Substitutions in a minibinder against a Hymenobacter RidA family protein

Target, a RidA family protein from Hymenobacter: MCYCVYIGADAALPLVGFDKTNSAFSLEPVAGWETTVAQHFSKQNIYYAGSWQGCSCGFAGGIDLEDVALVAKNLRSVRALLAYLDSALQLEDTIEFYTCWTGNQWQEPEQRRVESMYTVRAEPAYFELEEDVLITFTRKQPSL

Starting binder, 64 residues: GPSEDEMKAAFIEEFREELGMPDDEAEKIFEKHVKQAVPVIENEEEMMDLIKALVRKMRPLLAQ

Here is the predicted structure of the unmutated complex.
Amino acid sequence: MCYCVYIGADAALPLVGFDKTNSAFSLEPVAGWETTVAQHFSKQNIYYAGSWQGCSCGFAGGIDLEDVALVAKNLRSVRALLAYLDSALQLEDTIEFYTCWTGNQWQEPEQRRVESMYTVRAEPAYFELEEDVLITFTRKQPSL
Amino acid sequence: GPSEDEMKAAFIEEFREELGMPDDEAEKIFEKHVKQAVPVIENEEEMMDLIKALVRKMRPLLAQ
Repeated sequence: MCYCVYIGADAALPLVGFDKTNSAFSLEPVAGWETTVAQHFSKQNIYYAGSWQGCSCGFAGGIDLEDVALVAKNLRSVRALLAYLDSALQLEDTIEFYTCWTGNQWQEPEQRRVESMYTVRAEPAYFELEEDVLITFTRKQPSL
Repeated sequence: GPSEDEMKAAFIEEFREELGMPDDEAEKIFEKHVKQAVPVIENEEEMMDLIKALVRKMRPLLAQ
């Protein structure tokens, strides 16, 4: 049972291959079985983001003192994910980001929200996936 | 990456400053649970991300 994380962009984003030995992050086109998720996006290109585990579950919060090494690996993947989103926001003004449970790709998002990447990238330690929320990340600083 | 001693010192300091935890108590938590992450951590930024995440987890438990 696993989260699936999807990224939507109008630019063709660089793919990042998975390497079990040293990869914190991967980006691949959505597979045929999950293509219904594309219906939720306004962006043309939809990608699946994988963590150090290969799946998106390594981006999840939920920290347990019994496996702090796992927590450290997950945080590395979160940092890599946020860095990738930030780099994608250099190509276009917004990037769409969506998390759902495996098997729920066809279901409409429960919420749609706009979020500044400045806020999120400032504290990777506090990043949490939000199930069924389609987030449009912007590169603009929040108003002061 | 950071040594075990560097990570322990940073952990103890952060737990003292953010949670008010006595150093000997923080050291016990580090030795029992956090030490296993030392070989995984590649740099000081990752070390601090981990420590901050653990503070965030512990804060509500200690506020009871």

The site centers on a target helix bearing nonpolar Val68, Val71, Ala72 and Leu75 and positively charged Arg76 and Arg79. Target Ile63 and Leu65 lie in the preceding loop, and the stretch around Tyr126 completes the surface. The binder faces it with helices 2 and 3 and the loop between them.

All structures here are computed, and every binding effect is a prediction rather than a measurement. Each design is made from and compared with the reference, the best design so far.

Problem: Is arginine 56 to lysine predicted to weaken binding?

Solution: No, far better binding is predicted. In binder helix 3, either residue lies against target Tyr126 and forms a salt bridge with Glu128, so the contacts do not explain the gain. Lys56 enters the reference.

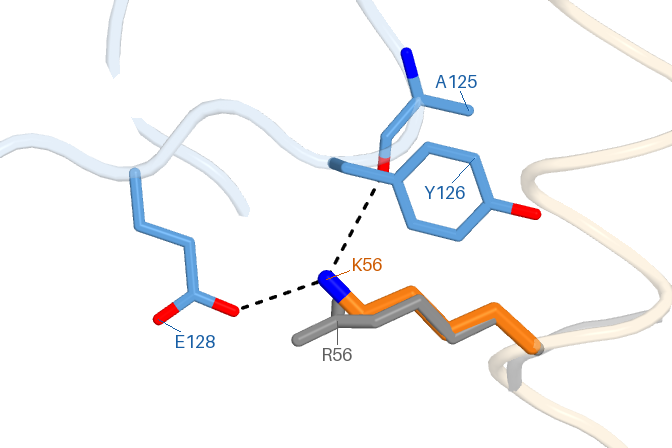
Arginine 56 (gray) to lysine (orange), with target Ala125, Tyr126 and Glu128 (blue). In every panel, a dashed line is a polar contact in that particular model; the text follows the consensus of the predictions, so the two can differ.

Problem: Does aspartate 49 to leucine leave predicted binding unchanged?

Solution: Yes, predicted binding is about the same. This helix 3 position trades its salt bridge to target Arg79 for wider packing on Leu75, Arg79 and Ala125, perhaps an even exchange. The reference keeps Asp49.

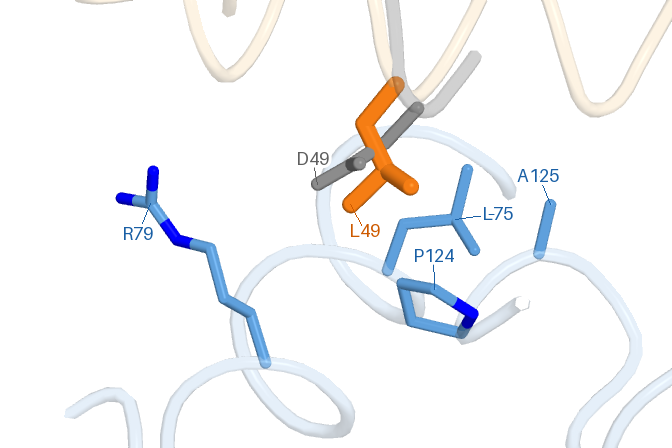
Aspartate 49 to leucine, with target Leu75, Arg79, Pro124 and Ala125.

Problem: My budget covers only improvements. Does glutamate 46 to glutamine with aspartate 49 to leucine qualify?

Solution: It does not; predicted binding falls sharply. In binder helix 3, Glu46 forms a salt bridge with target Arg76, which neutral Gln46 only grazes. Leu49 again gives up the bridge to target Arg79, but is tolerated alone, so the lost charge at 46 is the likely cause.

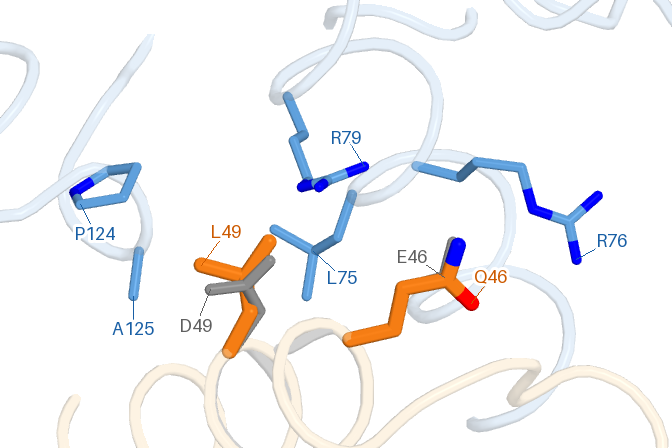
Glutamate 46 to glutamine and aspartate 49 to leucine, with target Leu75, Arg76 and Arg79.

Problem: Would glutamate 42 to tryptophan make predicted binding weaker or stronger?

Solution: Much weaker, by prediction. Both residues rest against target Arg76 from the binder's loop, and binder Val40 gains contact with target Ala69. These contacts leave the loss unexplained.

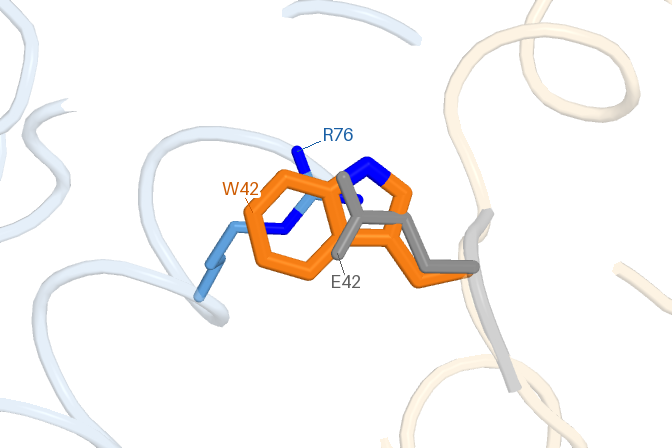
Glutamate 42 to tryptophan, with target Arg76.

Problem: Can I order leucine 50 to alanine without risking a loss of predicted binding?

Solution: No, a large drop is expected. Binder Leu50, in helix 3, covers target Val68, Val71, Ala72 and Leu75. With alanine the binder cannot be placed reliably, plausibly because a methyl group is too small for this nonpolar patch.

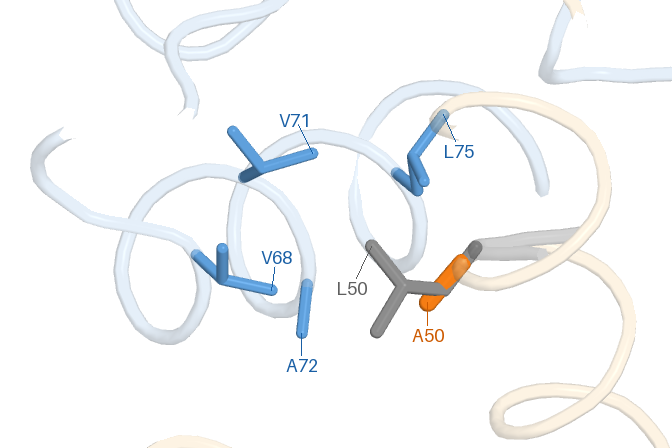
Leucine 50 to alanine, with target Val68, Val71, Ala72 and Leu75.

Problem: Is glutamate 46 to aspartate expected to weaken binding?

Solution: Yes, predicted binding is far weaker, and the modeled complex is uncertain. Aspartate keeps the charge but is one carbon shorter, suggesting that the bridge to target Arg76 also needs glutamate's reach.

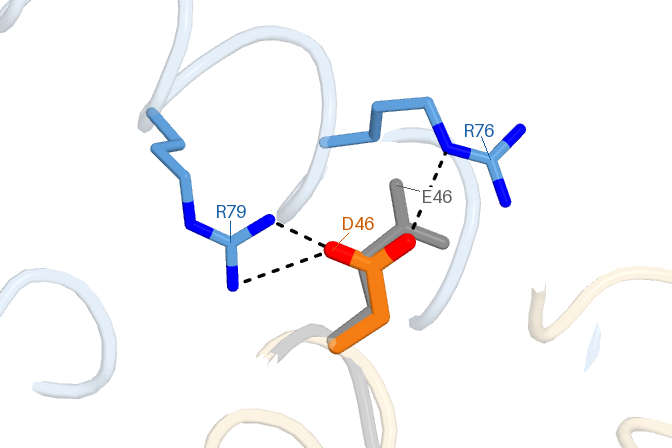
Glutamate 46 to aspartate, with target Arg76 and Arg79.

Problem: Does alanine 37 to leucine leave computed binding unchanged?

Solution: No, predicted binding drops steeply. Ala37, in binder helix 2, sits against target Val68, while the leucine design has no dependable placement. The larger side chain probably crowds a close fit.

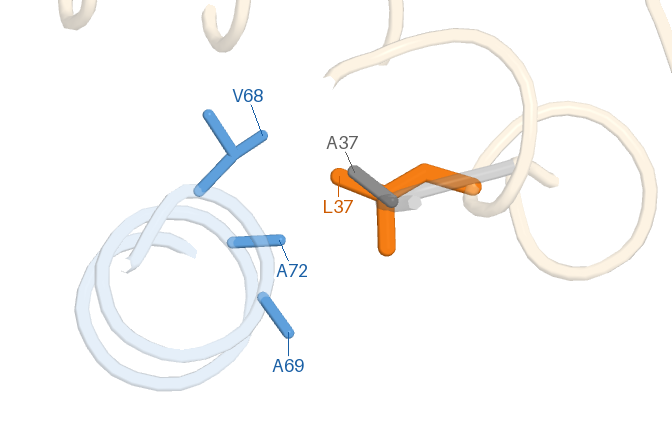
Alanine 37 to leucine, with target Val68, Ala69 and Ala72.

Problem: I can pay only for designs predicted to bind better. Does methionine 7 to phenylalanine qualify?

Solution: It does not; computed binding goes down. Neither residue makes lasting contact with the target from binder helix 1, so the effect may be indirect, through the binder's own fold.

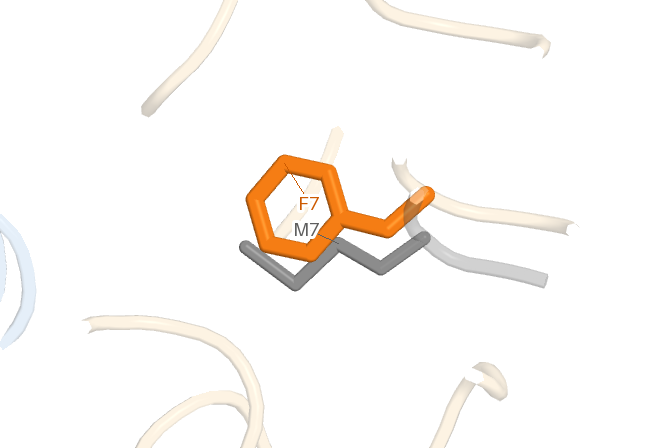
Methionine 7 to phenylalanine, with no target residue near enough to draw.

Problem: Would aspartate 49 to asparagine with leucine 54 to phenylalanine weaken predicted binding or strengthen it?

Solution: The pair is predicted to weaken it. Binder Asn49 loses the salt bridge to target Arg79. In helix 3, Phe54 keeps leucine's contact with target Val68 and adds Ile63 and Leu65, while binder Leu50 loses target Ala72. Neither substitution can be blamed separately.

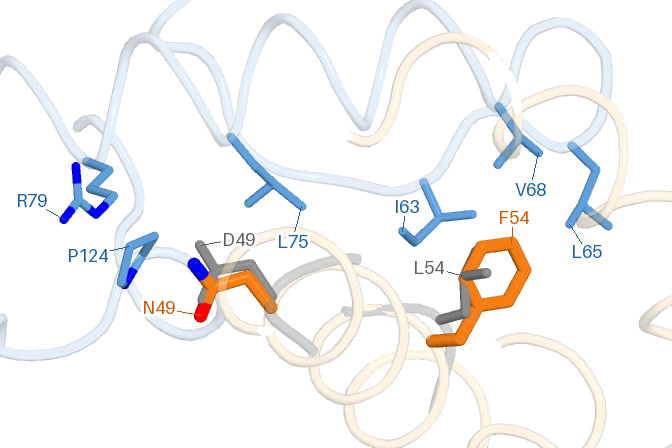
Aspartate 49 to asparagine and leucine 54 to phenylalanine, with target Ile63, Leu65, Val68 and Arg79.

Problem: Can I order leucine 50 to arginine without worry?

Solution: No, binding is expected to fall greatly. The binder sits differently in the model, with Arg50 away from leucine's nonpolar patch and just brushing target Met1. Burying a charge in that patch is presumably too costly.

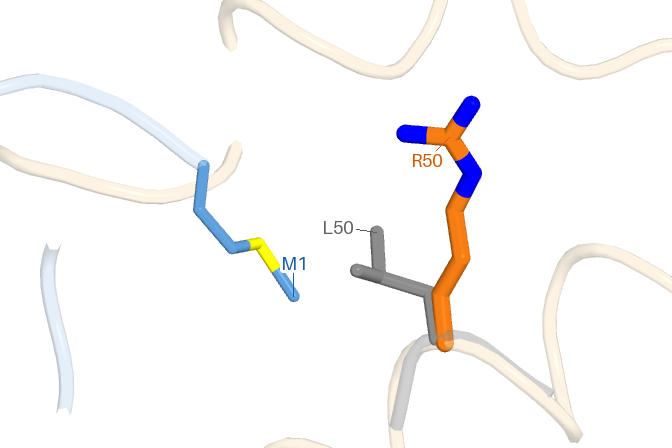
Leucine 50 to arginine, with the old binder laid onto the new pose and target Met1 drawn.

Problem: Is alanine 37 to glycine predicted to weaken binding?

Solution: Yes, binding is expected to be much weaker. Without alanine's methyl group, binder Gly37 only skims target Val68 and Ala69, although binder Val40 gains target Ala69 and Ala72. Glycine may also loosen the helix.

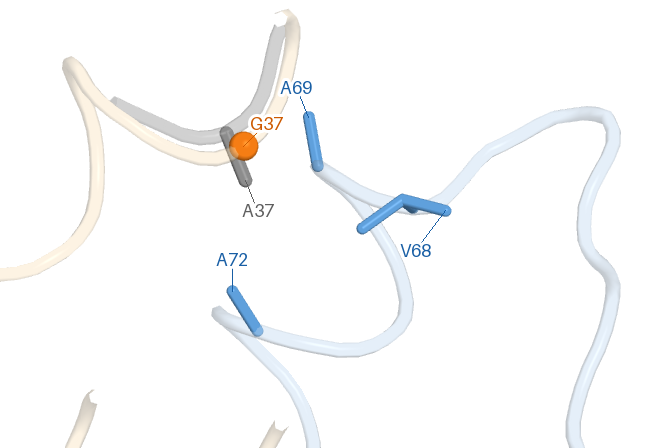
Alanine 37 to glycine, with target Val68, Ala69 and Ala72.

Problem: Does valine 40 to asparagine with leucine 54 to tyrosine leave computed binding unchanged?

Solution: No, predicted binding is far lower, with no trustworthy arrangement of the complex. In the reference, Val40 of helix 2 touches target Lys73 and makes a backbone hydrogen bond to Arg76, while binder Leu54 meets target Val68. Added polarity or bulk could disturb these contacts, but the two effects are not separated.

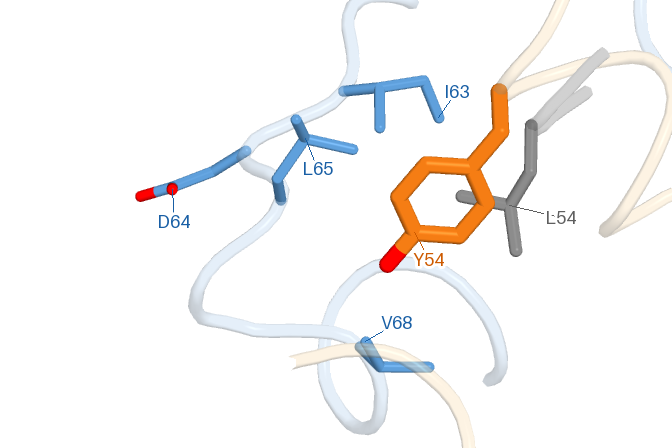
Leucine 54 to tyrosine, with target Ile63, Asp64, Leu65 and Val68.

Problem: My budget is for improvements only. Does glutamate 42 to arginine with lysine 56 to methionine qualify?

Solution: It does; predicted binding goes up. Binder Met56 stays against target Tyr126 but loses the Glu128 bridge, and binder Ala53 gains target Leu75. Binder Arg42 still touches target Arg76, now pairing like charges, so the contacts give no clear reason for the gain. Both substitutions enter the reference.

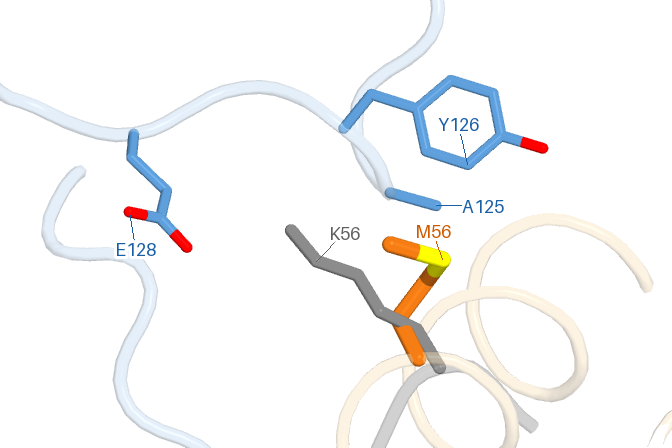
Lysine 56 to methionine, with target Ala125, Tyr126 and Glu128.

Problem: Would methionine 56 to lysine make computed binding weaker or stronger?

Solution: Probably neither; the predictions are roughly equal. Lysine restores the bridge to target Glu128 and hydrogen bonds to the Ala125 backbone, without evident benefit. This points to binder Arg42 as the source of the preceding gain. Met56 stays.

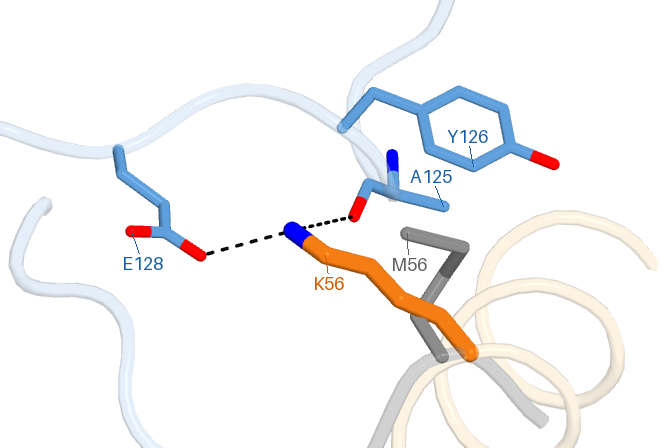
Methionine 56 to lysine, with target Ala125, Tyr126 and Glu128.

Problem: Can I order lysine 57 to tyrosine without risking a loss of predicted binding?

Solution: Yes, binding is predicted to improve. In binder helix 3, lysine touches target Ile63, whereas tyrosine also reaches Leu65, its ring plausibly suiting these nonpolar loop residues. Binder Gln36 gains contact with target Asp67 and a hydrogen bond to the Val68 backbone. Binder Leu54 picks up target Ile63, while binder Leu50 loses target Ala72. Tyr57 joins the reference.

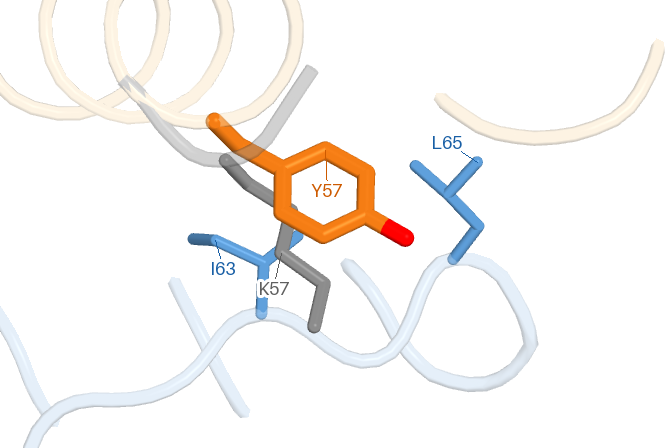
Lysine 57 to tyrosine, with target Ile63 and Leu65.

Problem: Is arginine 42 to lysine expected to weaken binding?

Solution: No, comparable binding is predicted. Both lay a long, positive side chain against target Arg76, which may make them interchangeable. The reference keeps Arg42.

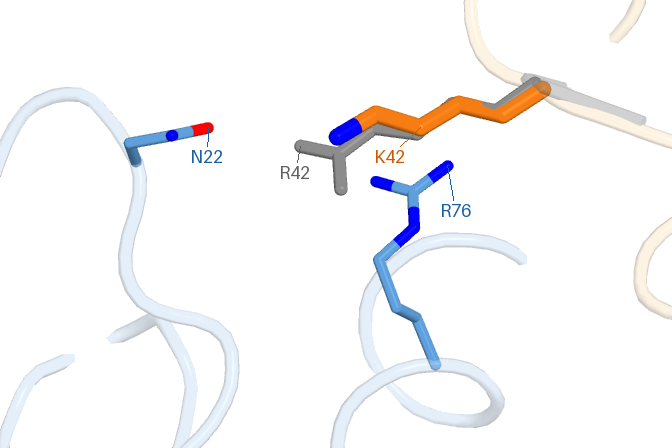
Arginine 42 to lysine, with target Asn22 and Arg76.

Problem: Does alanine 37 to glycine leave the present reference's computed binding unchanged?

Solution: No, predicted binding goes down. Contact with target Val68 again thins as binder Val40 gains target Ala69 and Ala72, and binder Gln36 now loses its hold on target Asp67 and Val68. The methyl group seems to help seat helix 2.

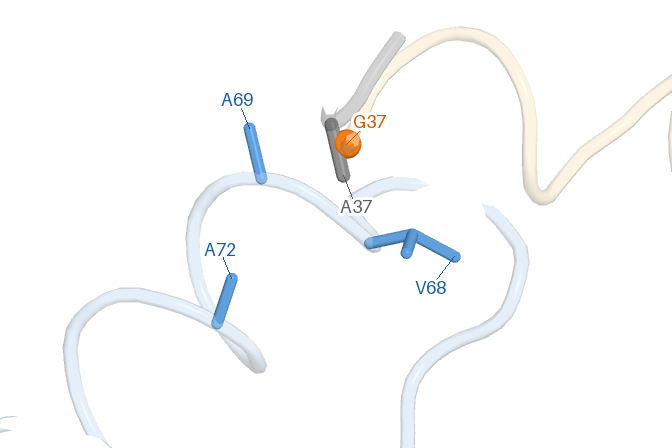
Alanine 37 to glycine, with target Val68, Ala69 and Ala72.

Problem: I can fund only predicted gains in binding. Does arginine 42 to tyrosine with leucine 54 to lysine qualify?

Solution: It does not; a large loss is predicted. Binder Tyr42 still touches target Arg76, while binder Lys54 swaps packing on target Ile63 for a hydrogen bond to its backbone. Some contacts appear elsewhere, but binder His33 and Gln36 lose target Leu65 and Asp67, respectively. Either substitution could be responsible.

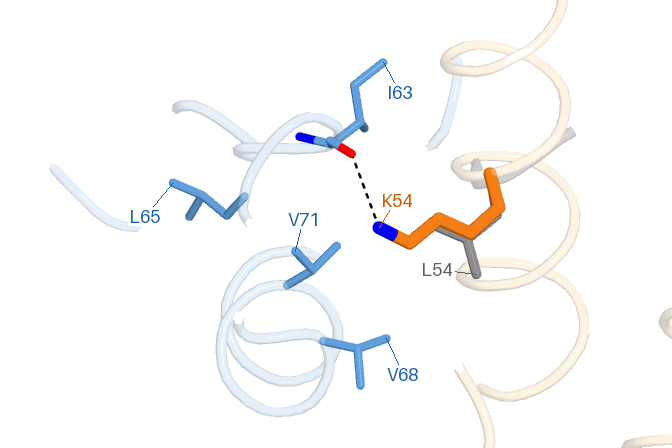
Leucine 54 to lysine, with target Ile63, Leu65, Val68 and Val71.

The best design overall carries glutamate 42 to arginine, arginine 56 to methionine and lysine 57 to tyrosine, and is predicted to bind far better than the start.

Its sequence: GPSEDEMKAAFIEEFREELGMPDDEAEKIFEKHVKQAVPVIRNEEEMMDLIKALVMYMRPLLAQ

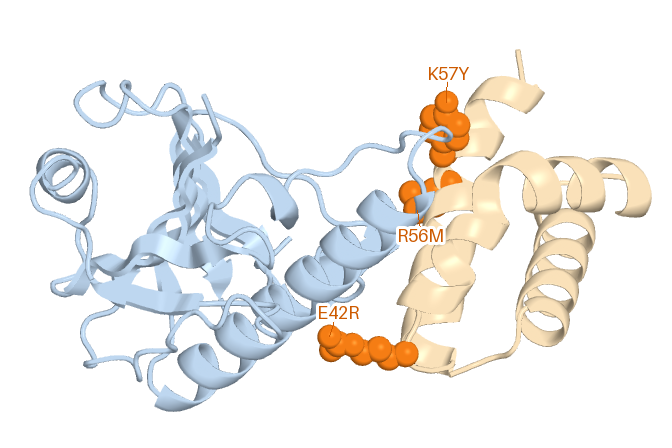
The final complex, with the target pale blue, the binder pale orange and side chains that differ from the start as orange spheres.

For this target, the predictions favor a closely fitted nonpolar center: binder Leu50 on target Val68, Val71 and Leu75, and small Ala37 against target Val68. Beside it they favor binder Glu46, with the charge and length to bridge target Arg76. Binder position 49 accepts aspartate or leucine near target Arg79.

At the edges, they favor binder Tyr57 over target Ile63 and Leu65, methionine or lysine at 56 against target Tyr126, and arginine or lysine at 42 despite the nearby positive charge.

They disfavor shrinking or charging binder position 50, glycine or leucine at 37, shortening or neutralizing 46, tryptophan at 42 and phenylalanine at 7. They also lean toward keeping binder Val40 and Leu54, though that evidence comes only from paired substitutions.